# Antibody variants against a yeast KH domain

A lysine projects from a helix in the KH domain of *Vanderwaltozyma polyspora* heterogeneous nuclear rnp K-like protein 2. This domain is the target, and the starting binder, an antibody Fv, meets the lysine with light-chain aspartates.

Target sequence: IINIRVLVTRAQCSAIIGTKGDRIKSLIENRGVRMIASNQTLPDSDERLLEIQGTSMAITKVLEDI

Starting design: VH: QVQLVQSGAEVKKPGASVKVSCKASGYTFTDYGMNWVRQATGQGLEWMGWIAPENGLTGYAQKFQGRVTMTRNTSISTAYMELSSLRSEDTAVYYCARGIRKRLPKGLDYWGQGTTVTVSS VL: QSVLTQPPSVSAAPGQKVTISCSGSSSDFDLYDVSWYQQLPGTAPKLLIYDDNKRASGIPDRFSGSKSGTSATLGITGLQTGDEADYYCGTDNIFSLSIFVFGGGTKLTVL

Here is the predicted structure of the unmutated complex.
């Protein structure tokens, strides 16, 4: 089990979350990861932090789907 | 047929730890998440955290971060919740509750009978 | 951490309809899945509604759920004395470390 943090733009974050959160929930369920999309921007940036936790194999598959 | 059976009541002193077990039967244990919820006398429900039995991933409510540990033993279909550094405010009934999703803490469809934990000096 | 606000109590006569509200504090409330729970006196809670408006197995259709804007509603028609209980809403939240939360609960009295 490892934890990674990925920077995403507002547009990327919206696309990952999906309509009513359906995409991010599907990714969590189907790929066996924990995902948290931060609602805090980084200093002097509009980018957000996406945290992904799981096995390296599961995280790799999530990153391919994003 | 789905059944969650919890360990018996506990009496603890402040500063101690308690570990409550929840044995599942009547379904495939690894297909559904397991939640822990507590309720003090005359109070509302308080979600403590969740574990995905299939891979052991957890999520804890911020209030319990650092004091709670949720584990499971898939070979005996049993989930555990351990709460440390107990205070009198932790006196409550503790429930395990199955979620309808494997890896998301929602739709708590079956509940254990509850375990009373009393913390007194 | 999200806060879910419910009225502390509601009442209605047998046979009537009642609604119980659950209000979120975040504009993201539409992204969260709402579930509703009934707790009869001295018992563990029971799932009534999940995914905003879907009835759990064995729940009669006089129980309904809906969500709009920052609020969700549990509707109960044809009230029976056996419906007298505490009712809780709950939501998930994928934007914070607190990934599920209950509302404060509503006591339904059937007069």
């Amino acid at each position: 089990i490892i934890n990674i943090r990925v920077l995403v733009t507002r547009a990327q974050c919206s696309a990952i979350i999906g309509t009513k959160g359906d995409r991010i929930k599907s990714l969590i369920e189907n790929r066996g990861v924990r995902m948290i999309a931060s609602n805090q921007t980084l200093p002097d940036s509009d980018e957000r932090l996406l945290e992904i936790q799981g096995t390296s194999m599961a995280i790799t598959k999530v990153l391919e789907d994003i | 047929q789905v059944q969650l059976v919890q360990s018996g009541a506990e009496v603890k002193k402040p500063g101690a730890s308690v570990k409550v077990s929840c044995k599942a039967s009547g379904y495939t244990f690894t297909d559904y998440g397991m939640n822990w919820v507590r309720q003090a006398t005359g109070q509302g429900l308080e979600w403590m955290g969740w574990i995905a039995p299939e891979n052991g991933l957890t999520g804890y409510a911020q209030k319990f971060q650092g004091r709670v540990t949720m584990t499971r033993n898939t070979s005996i279909s049993t989930a555990y919740m351990e709460l440390s550094s107990l205070r009198s405010e932790d006196t409550a009934v503790y429930y395990c509750a199955r979620g309808i999703r494997k890896r998301l803490p929602k739709g708590l469809d079956y509940w254990g009978q509850g375990t009373t934990v009393t913390v007194s000096s | 951490q999200s806060v879910l606000t419910q009225p502390p109590s509601v009442s209605a006569a047998p046979g009537q309809k009642v609604t119980i509200s659950c209000s979120g504090s975040s504009s993201d409330f539409d992204l969260y899945d709402v579930s509703w729970y009934q707790q009869l006196p001295g018992t563990a809670p029971k799932l009534l509604i999940y995914d905003d408006n879907k009835r759990a197995s064995g729940i009669p259709d006089r129980f309904s759920g809906s969500k709009s804007g920052t609020s969700a509603t549990l509707g109960i028609t044809g009230l029976q004395t056996g419906d007298e209980a505490d009712y809780y809403c709950g939501t998930d939240n994928i934007f914070s470390l607190s990934i599920f939360v209950f509302g404060g609960g509503t006591k339904l009295t059937v007069l």

All structures and outcomes described here come from computation, not experiment. Binder residues are marked heavy or light, and numbering runs sequentially along each chain. Each step edits the template, meaning the best design so far.

## 1. Light Leu31Tyr and Ile99Pro

Light Leu31, in CDR-L1, rests against target Lys20, and its backbone hydrogen-bonds to target Lys25. Light Ile99, in CDR-L3, grazes target Arg34. With both edits, engagement is predicted to be enhanced, and the pair enters the template.

The tyrosine keeps the leucine's contacts and adds target Ile17 and Gly21, while the proline stays peripheral. The ring's broader coverage probably helps, although this step cannot separate the edits.

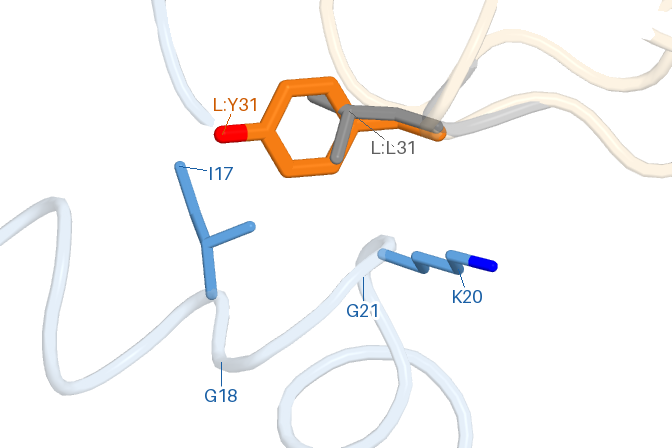
Light Leu31Tyr, with the old side chain gray, the new one orange, and target Ile17, Gly18, Lys20 and Gly21 blue. In every panel, a dashed line is a polar contact in that particular model; the description keeps to bonds found in a majority of the models.

## 2. Heavy Asn55Thr and light Ser96Trp

Heavy Asn55, in CDR-H2, hydrogen-bonds to the backbone of target Gly32, and light Ser96, in CDR-L3, brushes target Ile36. After these edits, the complex is expected to form less readily, so the template stands.

The variant cannot be placed reliably on the target, leaving no contacts to explain the loss.

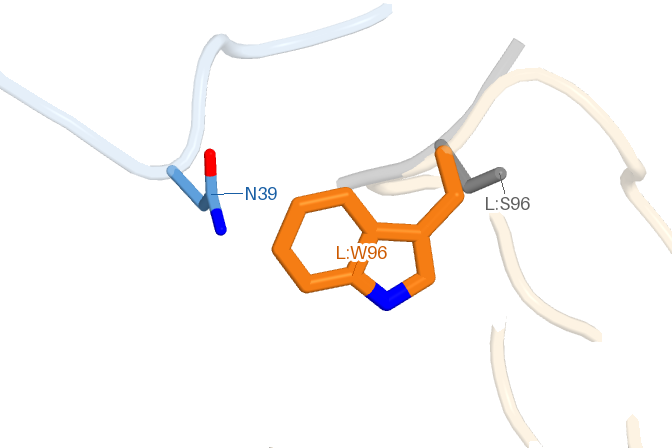
Light Ser96Trp, shown with target Asn39.

## 3. Light Tyr32Arg and Leu97Pro

Light Tyr32, in CDR-L1, scarcely reaches target Lys25. Light Leu97, in CDR-L3, lies against target Ile36, and its backbone hydrogen-bonds to target Arg34. This variant is predicted to be a stronger binder and becomes the template.

The arginine remains marginal, while the proline keeps the hydrogen bond but loses the packing. Proline may stiffen the loop in a useful shape, but the contacts themselves do not explain the gain.

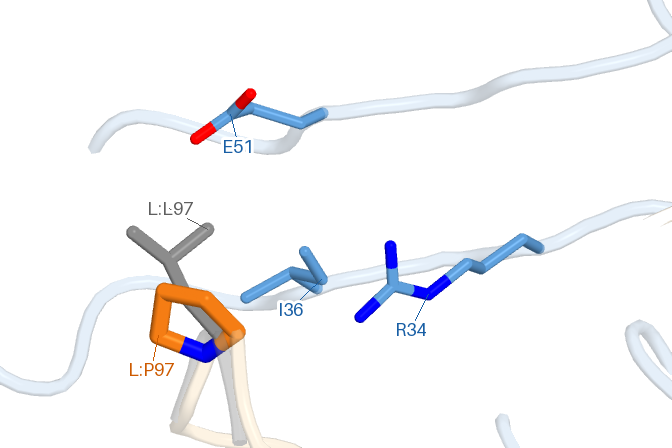
Light Leu97Pro, shown with target Arg34, Ile36 and Glu51.

## 4. Heavy Lys102Arg and light Tyr31Asp

Heavy Lys102, in CDR-H3, bonds through its backbone to target Glu29, while light Tyr31 covers target Ile17 and Lys20. These edits are computed to impair engagement and are dropped.

The arginine preserves the backbone bond. The aspartate gains a hydrogen bond to the backbone of target Gly21 but leaves Ile17, suggesting that a polar contact may not repay the lost ring.

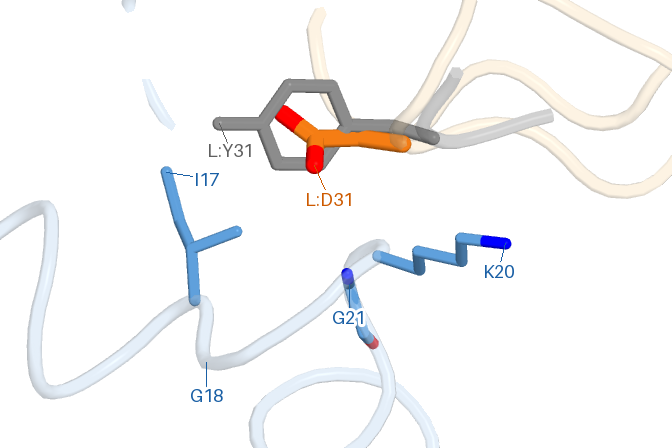
Light Tyr31Asp beside target Ile17, Gly18, Lys20 and Gly21.

## 5. Light Tyr31Glu and Ser96Asn

Light Tyr31 lies on target Ile17 and Lys20, and light Ser96 skims target Arg34 and Ile36. If the binder undergoes both edits, the complex is predicted to form less readily.

The glutamate touches target Lys20 and Gly21 but forms no salt bridge and misses Ile17. The asparagine only brushes target Ile36. Lost hydrophobic contact is a plausible cost, though either edit may contribute.

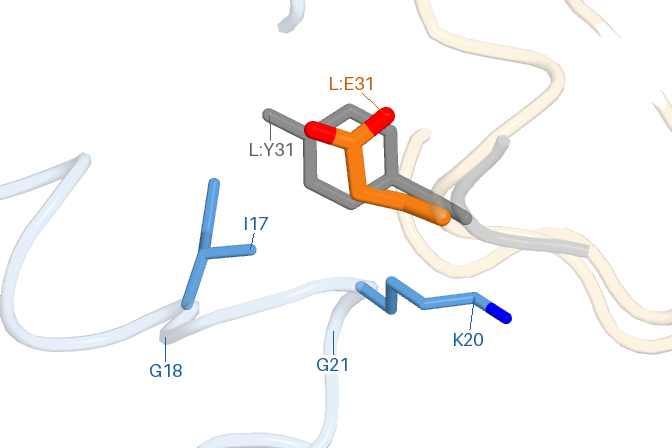
Light Tyr31Glu beside target Ile17, Gly18, Lys20 and Gly21.

## 6. Heavy Leu104Thr and light Pro99Met

Heavy Leu104, in CDR-H3, sits against target Lys25 and Ile28, while light Pro99 grazes target Arg34. The variant is modelled as a far weaker binder than the template.

The threonine retains only target Ile28, and heavy Lys106 now lies near the like charge of target Lys25. The methionine settles against target Arg34. Poorer helix coverage, repulsion and a loosened light-chain loop could all contribute.

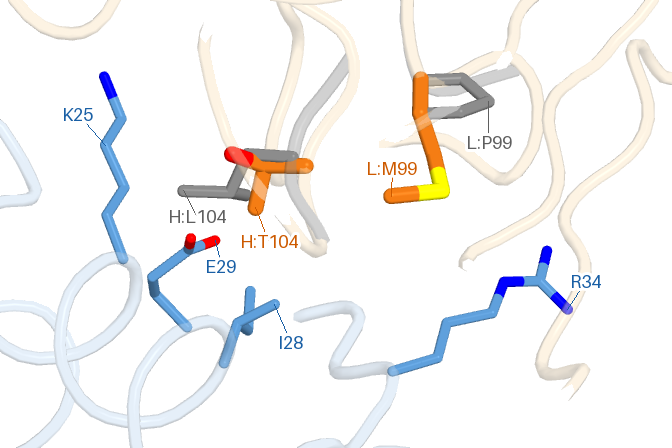
Heavy Leu104Thr and light Pro99Met, with target Lys25, Ile28, Glu29 and Arg34.

## 7. Heavy Leu57His

Heavy Leu57, in CDR-H2, nestles among target Ile1, Val33 and Gln53. With histidine in its place, predicted engagement is impaired.

The histidine reaches only target Ile1. Heavy Asn55 also loses its bond to target Gly32, and heavy Arg103 its packing against target Glu29. A polar ring apparently fits this largely nonpolar patch less well than leucine.

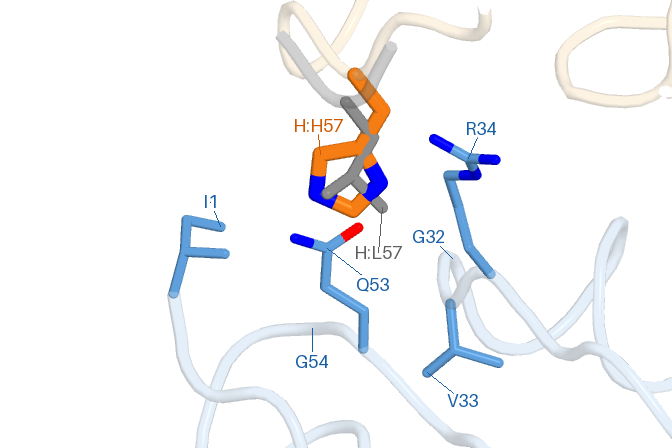
Heavy Leu57His amid target Ile1, Gly32, Val33 and Gln53.

## 8. Light Tyr31Arg and Ser96Asn

Light Tyr31 contacts target Ile17 and Lys20, while light Ser96 sits at the fringe of target Arg34 and Ile36. The edited complex is expected to form much less readily.

The arginine keeps the tyrosine's partners, and the asparagine stays marginal. A backbone bond to target Glu29 shifts from heavy Lys102 to heavy Leu104. These contacts hardly explain so large a loss, although positive charge beside target Lys20 may be unfavorable.

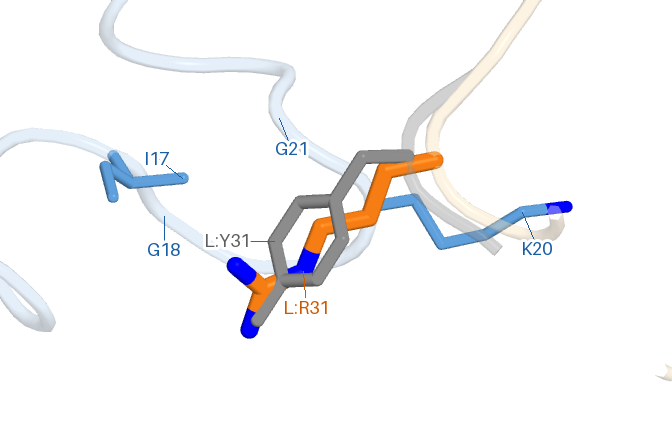
Light Tyr31Arg beside target Ile17, Gly18, Lys20 and Gly21.

## 9. Heavy Lys102Arg and light Phe95Val

Heavy Lys102 offers its backbone to target Glu29, and light Phe95, in CDR-L3, spans target Ile17, Ala37 and Asn39. This variant is predicted to be a much weaker binder.

The backbone bond survives, but the valine touches only target Asn39. It is probably too short to bridge helix and strand, though a cost from the arginine cannot be excluded.

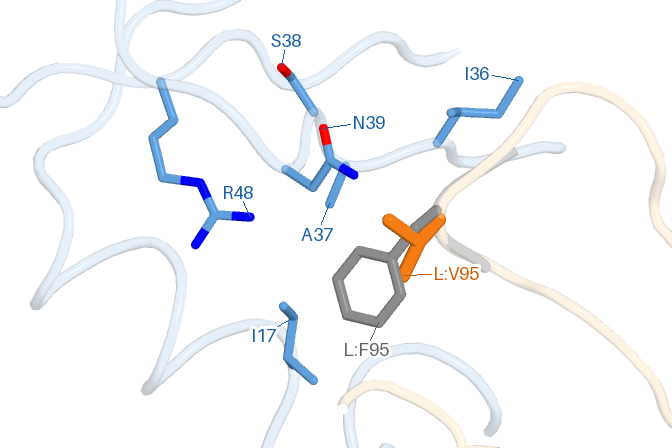
Light Phe95Val, with target Ile17, Ala37, Asn39 and nearby residues.

## 10. Light Ser96Arg

Light Ser96 makes only glancing contact with target Arg34 and Ile36. If the binder takes on arginine here, engagement is expected to be impaired.

The arginine merely brushes target Ile36, while heavy Leu57 picks up target Gly54. The contacts give no clear cause; a small residue may simply suit this loop better.

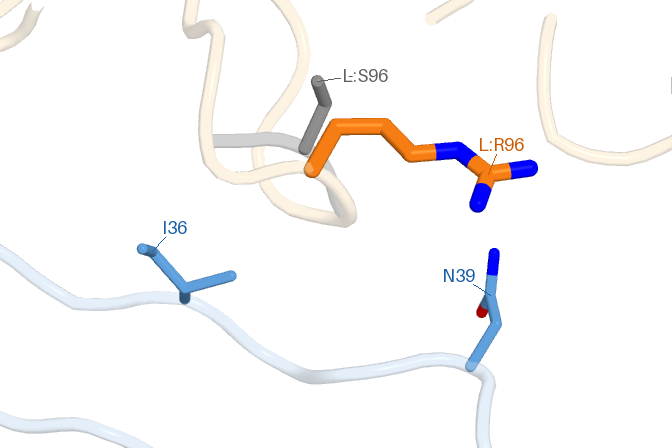
Light Ser96Arg, shown with target Ile36 and Asn39.

## 11. Heavy Arg103Tyr

Heavy Arg103, in CDR-H3, lies against target Glu29 and Gly32, hydrogen-bonding to the glutamate through both backbone and side chain. With tyrosine here, the complex is predicted to form far more readily, and the edit joins the template.

The tyrosine gives up the side-chain bond, keeps the other contacts and adds target Ile28. Heavy Leu104 gains a backbone bond to target Glu29, and heavy Leu57 reaches target Arg34. The flat ring probably seats the loop more snugly against the helix.

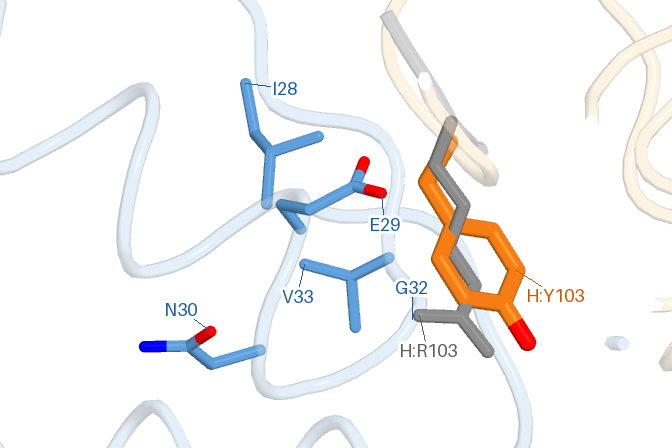
Heavy Arg103Tyr, with target Ile28, Glu29, Asn30, Gly32 and Val33.

## 12. Heavy Gly59Tyr and light Phe95Leu

Heavy Gly59, in CDR-H2, scarcely meets target Arg34, while light Phe95 covers target Ile17, Ala37 and Asn39. The variant is computed to bind far more weakly than the new template.

The tyrosine leans on target Arg34, but the leucine retains only target Ala37, and light Ile94 loses its backbone bond to that residue. As in step 9, removing the phenyl ring is a likely cost, though replacing glycine could also strain its loop.

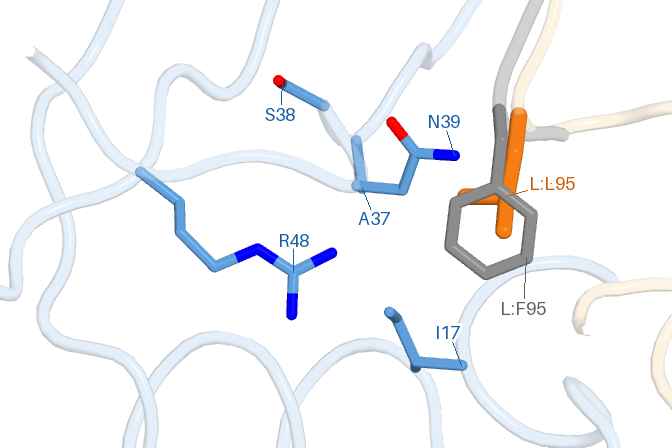
Light Phe95Leu, with target Ile17, Ala37, Ser38, Asn39 and Arg48.

## 13. Heavy Tyr103Leu and light Arg32Glu

Heavy Tyr103 lies across target Ile28, Glu29 and Gly32, and light Arg32 grazes target Lys25. Together, the edits are predicted to impair engagement severely.

The leucine keeps the tyrosine's partners, whereas the glutamate has no lasting contact. Among other shifts, light Asp92 loses its salt bridge to target Lys25. Added negative charge may disturb the aspartates around that lysine, or leucine may fit less closely than a ring.

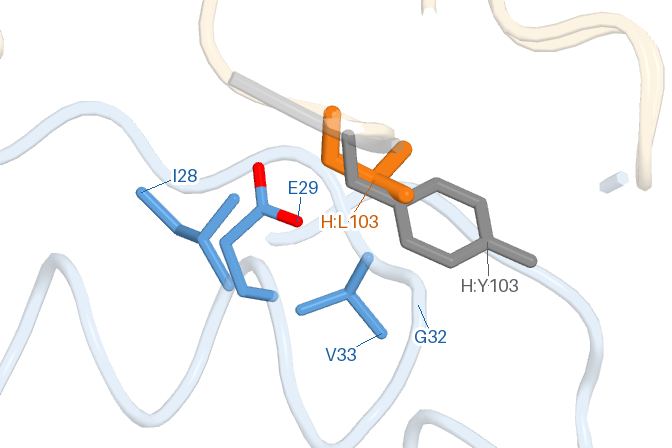
Heavy Tyr103Leu, with target Ile28, Glu29, Gly32 and Val33.

## 14. Heavy Asn55Tyr and light Asp30Glu

Heavy Asn55 bonds to the backbone of target Gly32, and light Asp30, in CDR-L1, rests on target Lys20. After both edits, the complex is expected to form about as readily, and the template is unchanged.

The tyrosine trades the hydrogen bond for packing against target Thr55, while the glutamate only skims target Lys20. Gains and losses may cancel, or both may be small.

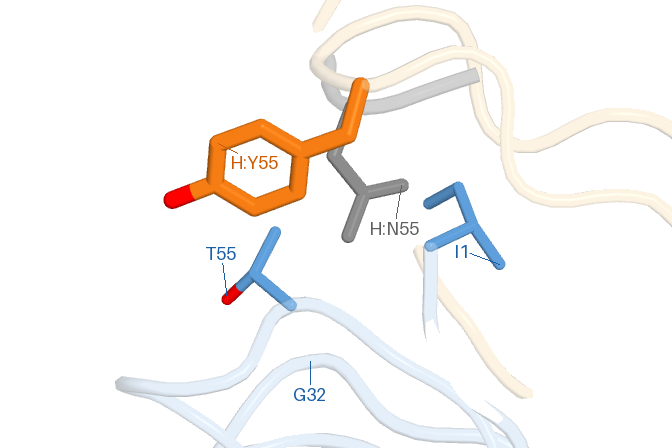
Heavy Asn55Tyr, shown with target Ile1, Gly32 and Thr55.

## 15. Heavy Lys102Trp

Heavy Lys102 meets target Glu29 through a backbone hydrogen bond. The tryptophan variant is predicted to be a far weaker binder.

The bond persists and the tryptophan adds packing against the same glutamate, so the contacts do not explain the result. Its bulk may strain the loop, or the lysine's charge may have complemented the acidic target residue.

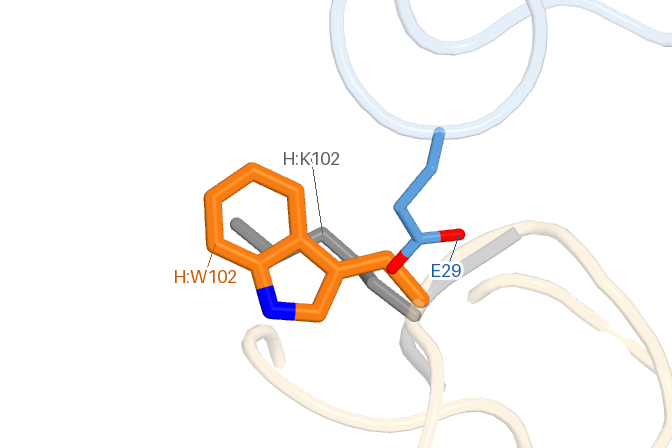
Heavy Lys102Trp beside target Glu29.

## 16. Light Tyr31Arg and Asp92Thr

Light Tyr31 covers target Ile17, Lys20 and Gly21, and light Asp92, in CDR-L3, forms a salt bridge with target Lys25. With these edits, modelled engagement is greatly impaired.

The arginine misses target Gly21, the threonine makes no stable contact, and light Ile94 loses its backbone bond to target Ala37. The broken salt bridge probably matters, but the same arginine accompanies a large loss in step 8, so the blame cannot be apportioned.

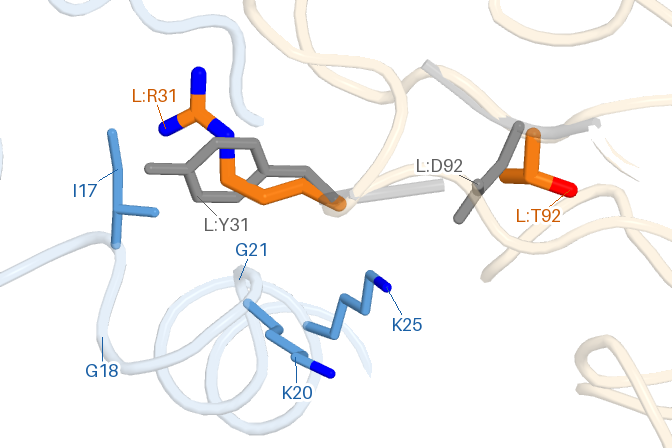
Light Tyr31Arg and Asp92Thr, with target Ile17, Lys20, Gly21 and Lys25.

## 17. Heavy Leu57Arg and light Tyr31Leu

Heavy Leu57 touches target Ile1, Val33, Arg34 and Gln53, while light Tyr31 lies over target Ile17, Lys20 and Gly21. The edited complex is predicted to form far less readily.

The arginine keeps only target Arg34, a like charge. The restored leucine misses target Gly21, and light Asp30 leaves target Lys20. Both edits plausibly cost packing, in line with steps 1 and 7.

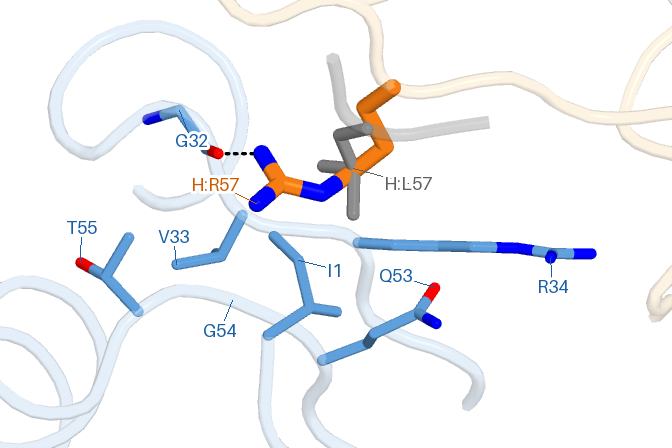
Heavy Leu57Arg amid target Ile1, Val33, Arg34 and Gln53.

## 18. Light Tyr31Trp and Pro97His

Light Tyr31 rests on target Ile17, Lys20 and Gly21, and the backbone of light Pro97 bonds to target Arg34. This variant is expected to be a weaker binder and is set aside.

The tryptophan's packing shrinks to target Lys20. The histidine keeps the backbone bond, touches target Ile36 and hydrogen-bonds to target Glu51. A poorly fitting larger ring, or the loss of proline's rigidity, may outweigh these additions.

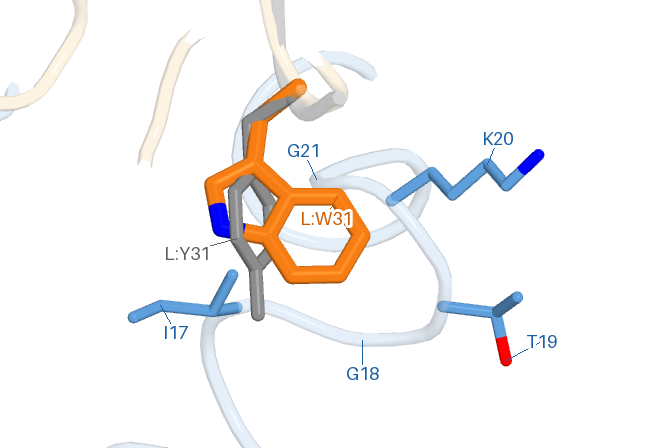
Light Tyr31Trp beside target Ile17 through Gly21.

## The best design and what the predictions favor

The best design is the template from step 11, which carries light Leu31Tyr, Tyr32Arg, Leu97Pro and Ile99Pro with heavy Arg103Tyr. Its interface is confidently modelled, and its predicted binding is far better than that of the starting design.

Final design: VH: QVQLVQSGAEVKKPGASVKVSCKASGYTFTDYGMNWVRQATGQGLEWMGWIAPENGLTGYAQKFQGRVTMTRNTSISTAYMELSSLRSEDTAVYYCARGIRKYLPKGLDYWGQGTTVTVSS VL: QSVLTQPPSVSAAPGQKVTISCSGSSSDFDYRDVSWYQQLPGTAPKLLIYDDNKRASGIPDRFSGSKSGTSATLGITGLQTGDEADYYCGTDNIFSPSPFVFGGGTKLTVL

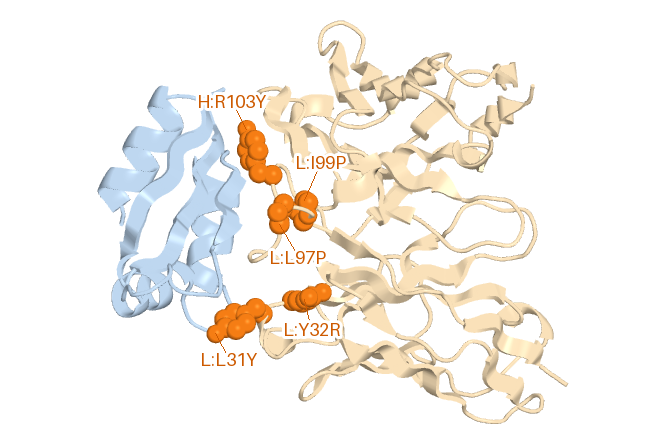
The final complex, with the target pale blue, the binder pale orange and side chains that differ from the start as orange spheres.

The predictions favor aromatic rings of the right size on the target's helices: tyrosine at heavy 103 over target Ile28 and Glu29, tyrosine at light 31 across target Ile17, Lys20 and Gly21, and phenylalanine at light 95 between target Ile17 and Ala37. Of these, only heavy 103 is tested by a single edit. They also favor leucine at heavy 57 against target Ile1 and Val33, and probably leucine at heavy 104. Light Asp33 and Asp92 pair with target Lys25, although the former is never varied.

Around these anchors, the preferred loops keep lysine at heavy 102, a small serine at light 96 and, less certainly, prolines at light 97 and 99, with backbone hydrogen bonds to target Glu29, Arg34 and Ala37. Heavy 55 and light 30 tolerate at least one joint replacement. The predictions argue against charge at light 31, polar or charged residues at heavy 57, smaller side chains at light 95, larger ones at light 96, and tryptophan at heavy 102.